Nanobody mutations against a DUF5329 family protein

The target is a DUF5329 family protein from a Gammaproteobacteria bacterium.

Target sequence: MIPKLLFVLLLGISTPAYASNQLDLQIQQLLNLVSESNCSFVRNGKTHSSRESVKHINRKYAHYEKDIDSIDSFIELTATKSLFTGKQYLVHCDDQVMPSAEWMHRKVTELGRQS

Starting nanobody, numbered sequentially along the chain: EVQLVESGGGLVQPGGSLRLSCAASGRTSSMLAMAWFRQAPGQEREFVAGIDFIVGSTLYADSVRGRFTNSRDNSKNTLYLQMNSLRAEDTAVYYCAALVKVPGGRGILASQYKYWGQGTLVTVSS

All structures and binding effects described here are computed rather than measured.

1. In the binder's CDR3, L99 rests against target L83. What does L99Y do? Prediction: The mutant is a poorer predicted binder, so the starting sequence remains the working design. No reliable binding pose emerges. A larger, more polar ring may suit the target's leucine less well than another leucine does.

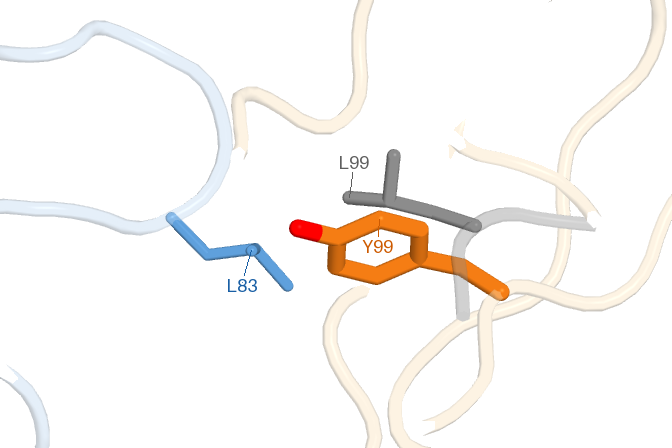
L99Y beside target L83, with the old side chain in gray, the new one in orange and the target in blue. In every panel, a dashed line is a polar contact in that particular model; only those that persist from model to model count as bonds in the text.

2. G50 in CDR2 only grazes target F84. How does G50I fare? Prediction: It is a large predicted loss, and the binding pose is uncertain. Although isoleucine is chemically a good partner for phenylalanine, the absence of a side chain here may be what leaves room for the target's ring.

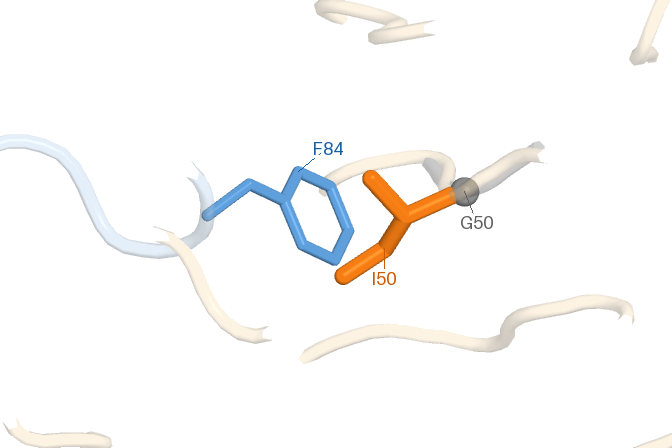
G50I laid onto the earlier design's pose, near target F84.

3. Binder V55 in CDR2 contacts target H56, while R106 in CDR3 contacts target T85. What follows from V55Y+R106E? Prediction: The pair is expected to reduce affinity. With no dependable model of the complex, the cause could be the added bulk at 55, the charge reversal at 106, or both.

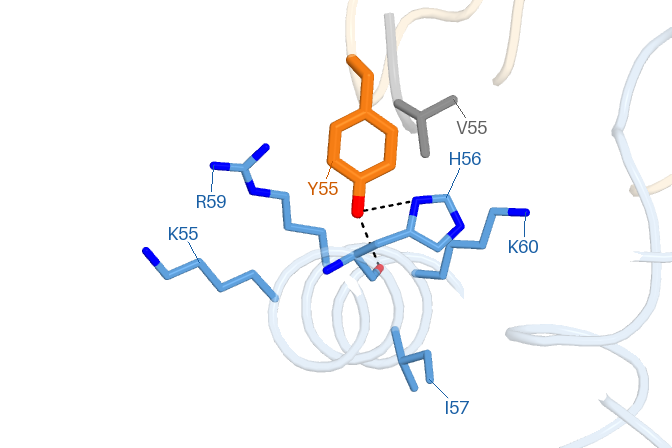
V55Y with target K55, H56, I57, R59 and K60.

4. Binder G50 lightly touches target F84, and G107 in CDR3 forms backbone-to-backbone hydrogen bonds with target L83 and F84. Where does G50Y+G107Y rank? Prediction: It ranks far lower than the working design and has no clear pose. Two rings in place of glycines probably crowd this target loop, though their effects cannot be separated.

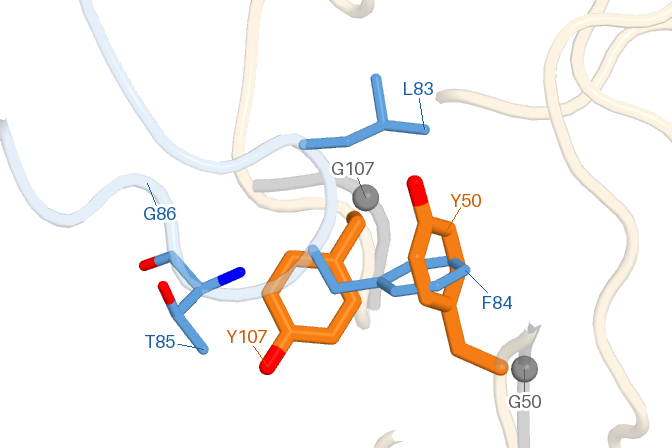
G50Y+G107Y superimposed on the earlier pose, with target L83, F84, T85 and G86.

5. In CDR3, V102 lies against target Y64 and L77, and R106 against target T85. What is the effect of V102P+R106P? Prediction: This mutant is a better predicted binder and becomes the working design. P102 keeps the valine's partners, while P106 meets target G86 as well as T85. Proline restricts the backbone and may hold CDR3 in a shape that fits, but this pair does not reveal each mutation's share.

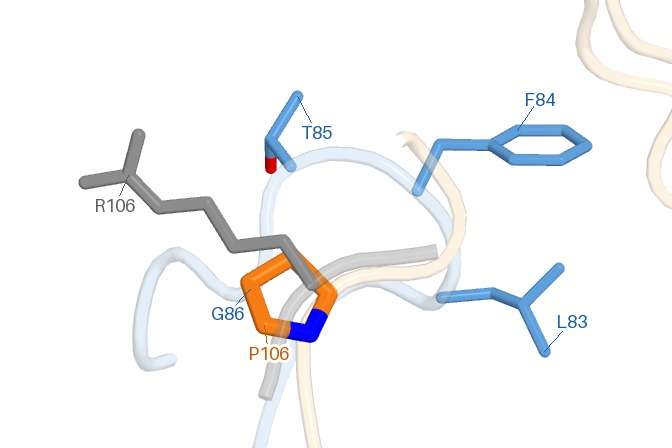
R106P alongside target L83, F84, T85 and G86.

6. Binder P106 now sits against target T85 and G86. What happens with P106V? Prediction: The mutation is computed to be unfavorable, so proline stays. V106 retains T85 but not G86. Elsewhere, binder V55 loses its contact with target K60, and binder G104 its backbone hydrogen bond to target K81. These scattered changes suggest that the proline helps set how the binder sits.

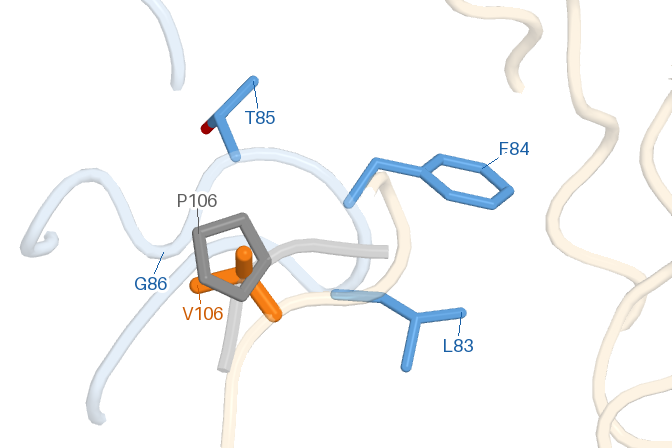
P106V with target L83, F84, T85 and G86.

7. Binder L99 touches target L83, and binder P106 touches target T85 and G86. How does L99W+P106S compare? Prediction: The mutant ranks lower. W99 still meets L83, and S106 hydrogen-bonds to the backbone of target F84. However, binder I108 loses its packing against F84, and binder G104 its bond to target K81. The new hydrogen bond apparently does not offset the cost of a bulkier 99, a more flexible 106, or both.

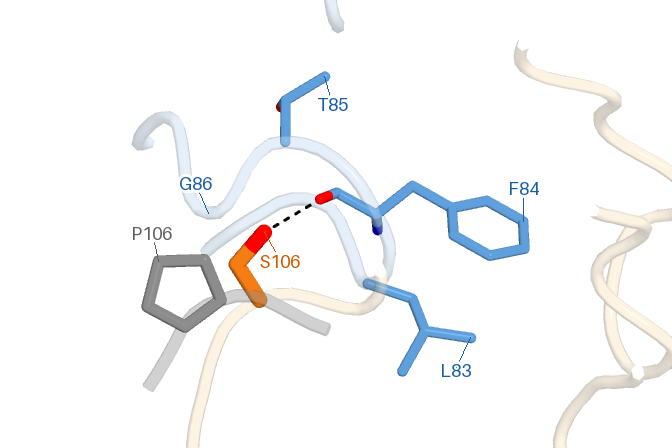
P106S next to target L83, F84, T85 and G86.

8. Q112 in CDR3 makes no lasting contact with the target. What does Q112A do? Prediction: Expected affinity is about the same, and the working design keeps Q112. Alanine makes no steady contact either, so this side chain probably contributes little to the interface.

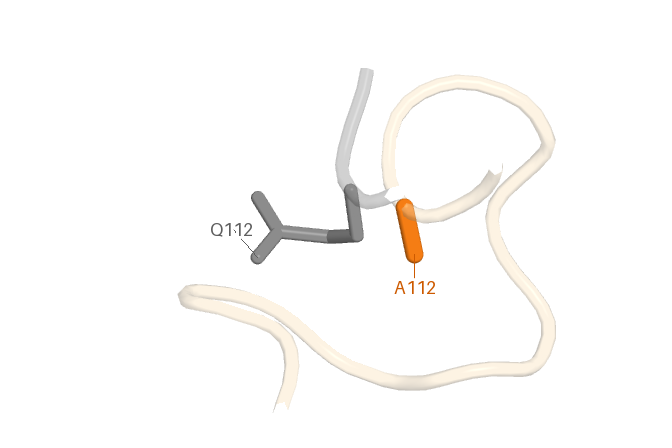
Q112A, with no target residue close enough to be drawn.

9. In CDR2, D52 lies against target L83, and L59 against target F84. What comes of D52N+L59I? Prediction: The result is a large predicted loss, with no trustworthy pose. Both mutations preserve size, but one removes a charge and the other moves a branch point. Either could upset a close fit around the target loop.

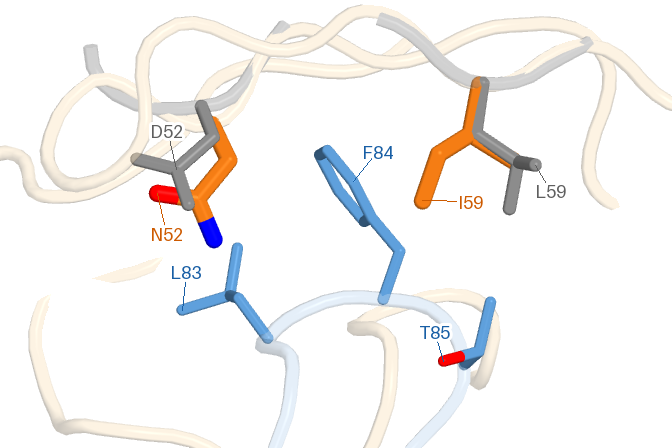
D52N+L59I placed on the earlier pose, with target L83, F84 and T85.

10. Binder G50 just brushes target F84. How does G50T turn out? Prediction: It is a far poorer predicted binder and cannot be placed on the target with confidence. Threonine is smaller and more polar than isoleucine, yet both rank far below glycine. This suggests a need for empty space, or for a backbone shape that glycine allows.

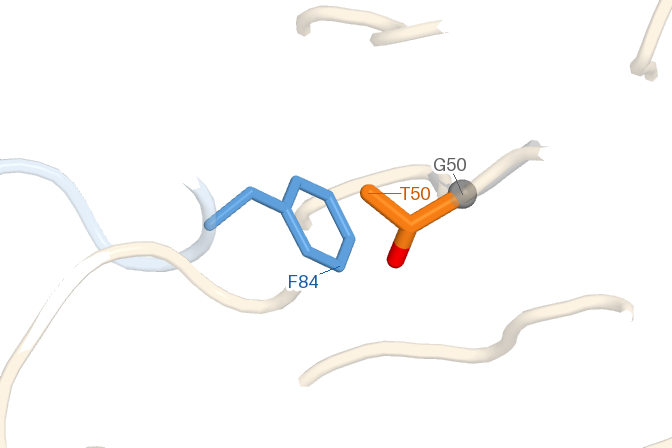
G50T overlaid on the earlier pose, beside target F84.

11. I54 in CDR2 rests on the target helix bearing K60, H63 and Y64. What does I54T bring? Prediction: It is expected to enhance affinity greatly and joins the working design. T54 keeps H63 and Y64, no longer packs against K60, and makes a backbone hydrogen bond to target R59. Binder F53 gains a backbone hydrogen bond to target H63, and binder P102 reaches target D67, although the bond from binder G104 to target K81 is lost. The smaller, more polar side chain may let the CDR2 backbone settle closer to this polar helix.

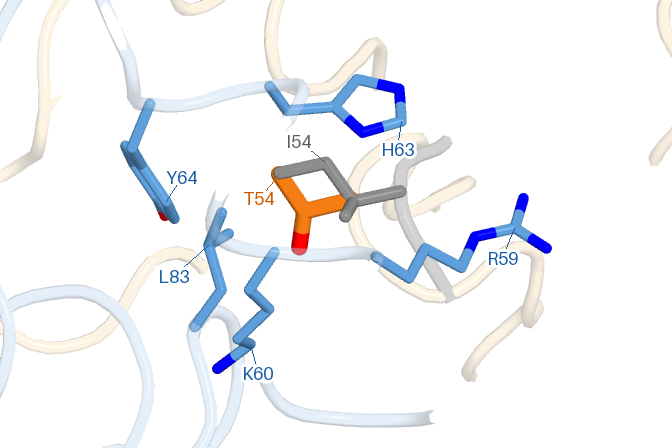
I54T among target R59, K60, H63, Y64 and L83.

12. Binder D52 now contacts both L83 and F84 of the target. Where does D52A stand? Prediction: It ranks far below the working design, and its pose is unresolved. Alanine might seem a natural match for two hydrophobic neighbors, but the aspartate's shape or polar group may be needed to organize CDR2.

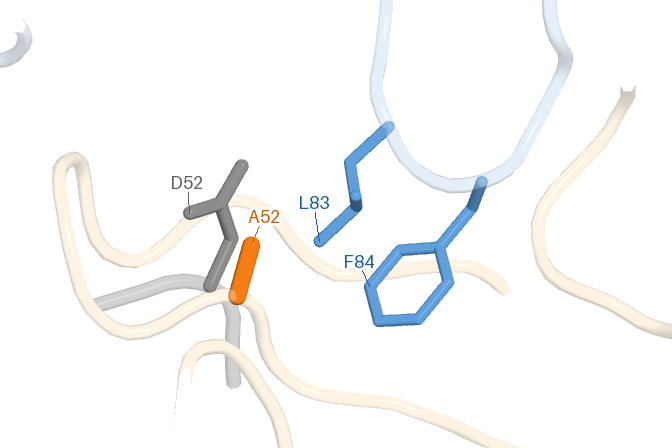
D52A with target L83 and F84.

13. Binder L59 leans on target F84, while binder G107 bonds to the backbone of target L83 and F84. What results from L59F+G107Y? Prediction: The pair is computed to be strongly unfavorable, and no convincing complex forms. Both mutants containing G107Y rank far lower, which fits a ring obstructing the backbone pairing, but each carries another mutation that could be responsible.

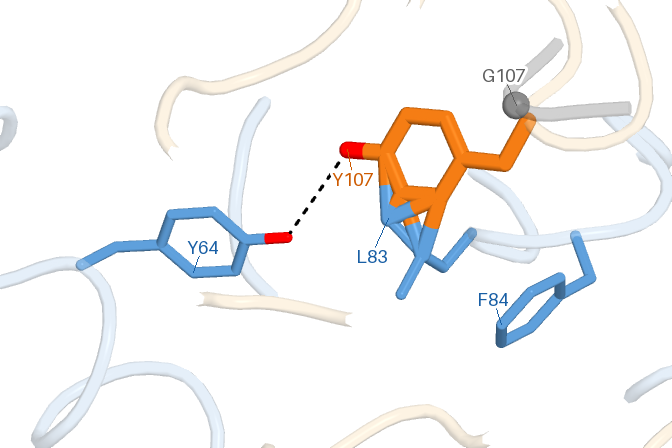
G107Y near target Y64, L83 and F84.

14. L32 in CDR1 contacts target H63 and Y64, and G56 in CDR2 skims target R59. How does L32G+G56I fare? Prediction: It is expected to reduce affinity sharply, and the pose is too uncertain to interpret. Removing the leucine plausibly costs packing against two aromatic rings, while replacing the glycine may strain CDR2.

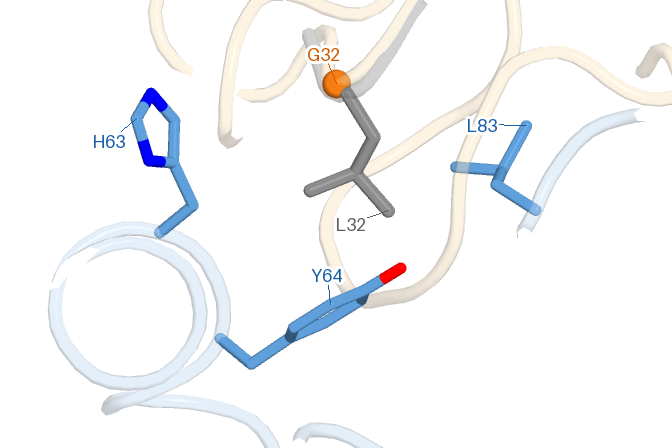
L32G laid onto the earlier pose, with target H63, Y64 and L83.

15. Binder D52 sits against target L83 and F84. What is the effect of D52W? Prediction: Tryptophan gives a large predicted loss, with no reliable pose. Its ring may be too big, but since alanine also ranks far lower, excess bulk cannot be the whole story at this position. Aspartate seems to supply something that neither replacement offers.

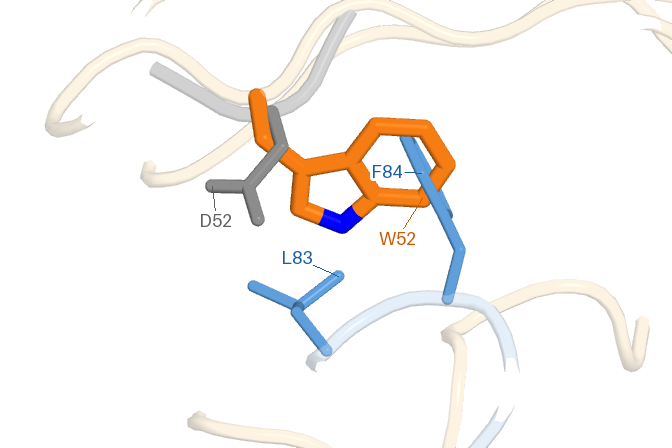
D52W superimposed on the earlier pose, beside target L83 and F84.

16. Binder I51 has only a glancing contact with target F84, while binder P102 nestles against target Y64, D67 and L77. What does I51Y+P102T do? Prediction: The mutant ranks far lower. Y51 merely grazes target R59 and F84, T102 only brushes Y64 and L77, and binder L32 loses its packing on target H63. Looser contact with the target's helices is a likely cause, though either mutation could produce it.

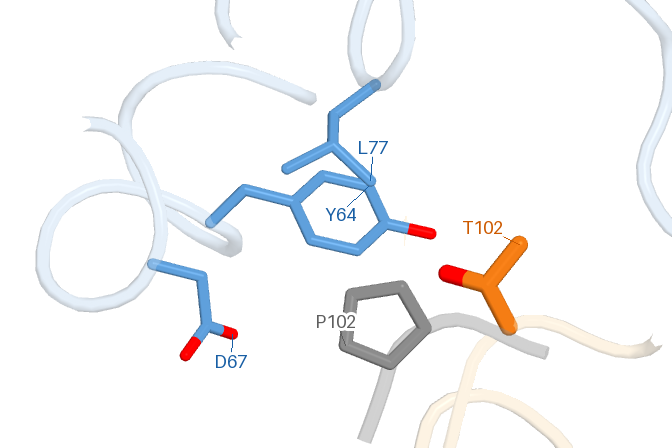
P102T with target Y64, D67 and L77.

17. Binder V55 touches target H56 and K60, and binder P102 touches target Y64, D67 and L77. How does V55Y+P102Y compare? Prediction: It is a much poorer predicted binder, with no well-defined pose. The tyrosines may be too large for sites that hold compact side chains. V55Y is never tested alone, so its share remains unknown.

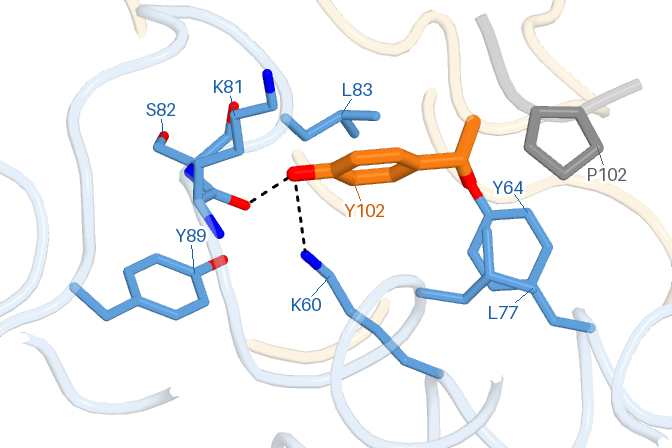
P102Y amid target K60, Y64, L77, K81, S82, L83 and Y89.

The best design overall is mutant 11, which carries I54T+V102P+R106P and is a far better predicted binder than the starting nanobody, with a confidently modelled interface.

Final sequence: EVQLVESGGGLVQPGGSLRLSCAASGRTSSMLAMAWFRQAPGQEREFVAGIDFTVGSTLYADSVRGRFTNSRDNSKNTLYLQMNSLRAEDTAVYYCAALVKPPGGPGILASQYKYWGQGTLVTVSS

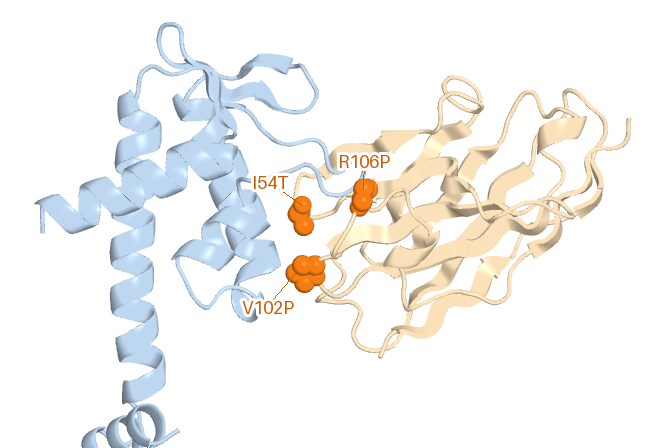
The whole final complex, with the target in pale blue, the binder in pale orange and the side chains that differ from the start as orange spheres.

What, then, does this target want from a binder? At the target loop containing L83 and F84, the predictions favor a close, mostly hydrophobic fit with backbone pairing. Binder A33, F47, L59 and I108 surround F84, binder L99 meets L83, and binder G107 and I108 hydrogen-bond to the loop's backbone. Single mutations favor glycine at binder position 50, aspartate at 52, leucine over tyrosine at 99, and proline over valine at 106, where it meets target T85 and G86.

Along the target's helices, the predictions favor compact side chains. Threonine is preferred to isoleucine at binder position 54, and comes with backbone hydrogen bonds from CDR2 to target R59 and H63. Binder L32 covers target H63 and Y64, binder V55 meets target H56 and K60, and binder P102 fits against target Y64, D67 and L77.

The predictions argue against filling the space at binder G50, replacing D52, or adding large aromatic rings at the interface positions tested. Every mutant with a new aromatic ring ranks lower, although most carry two mutations, so the evidence against any one ring is weaker than the overall pattern.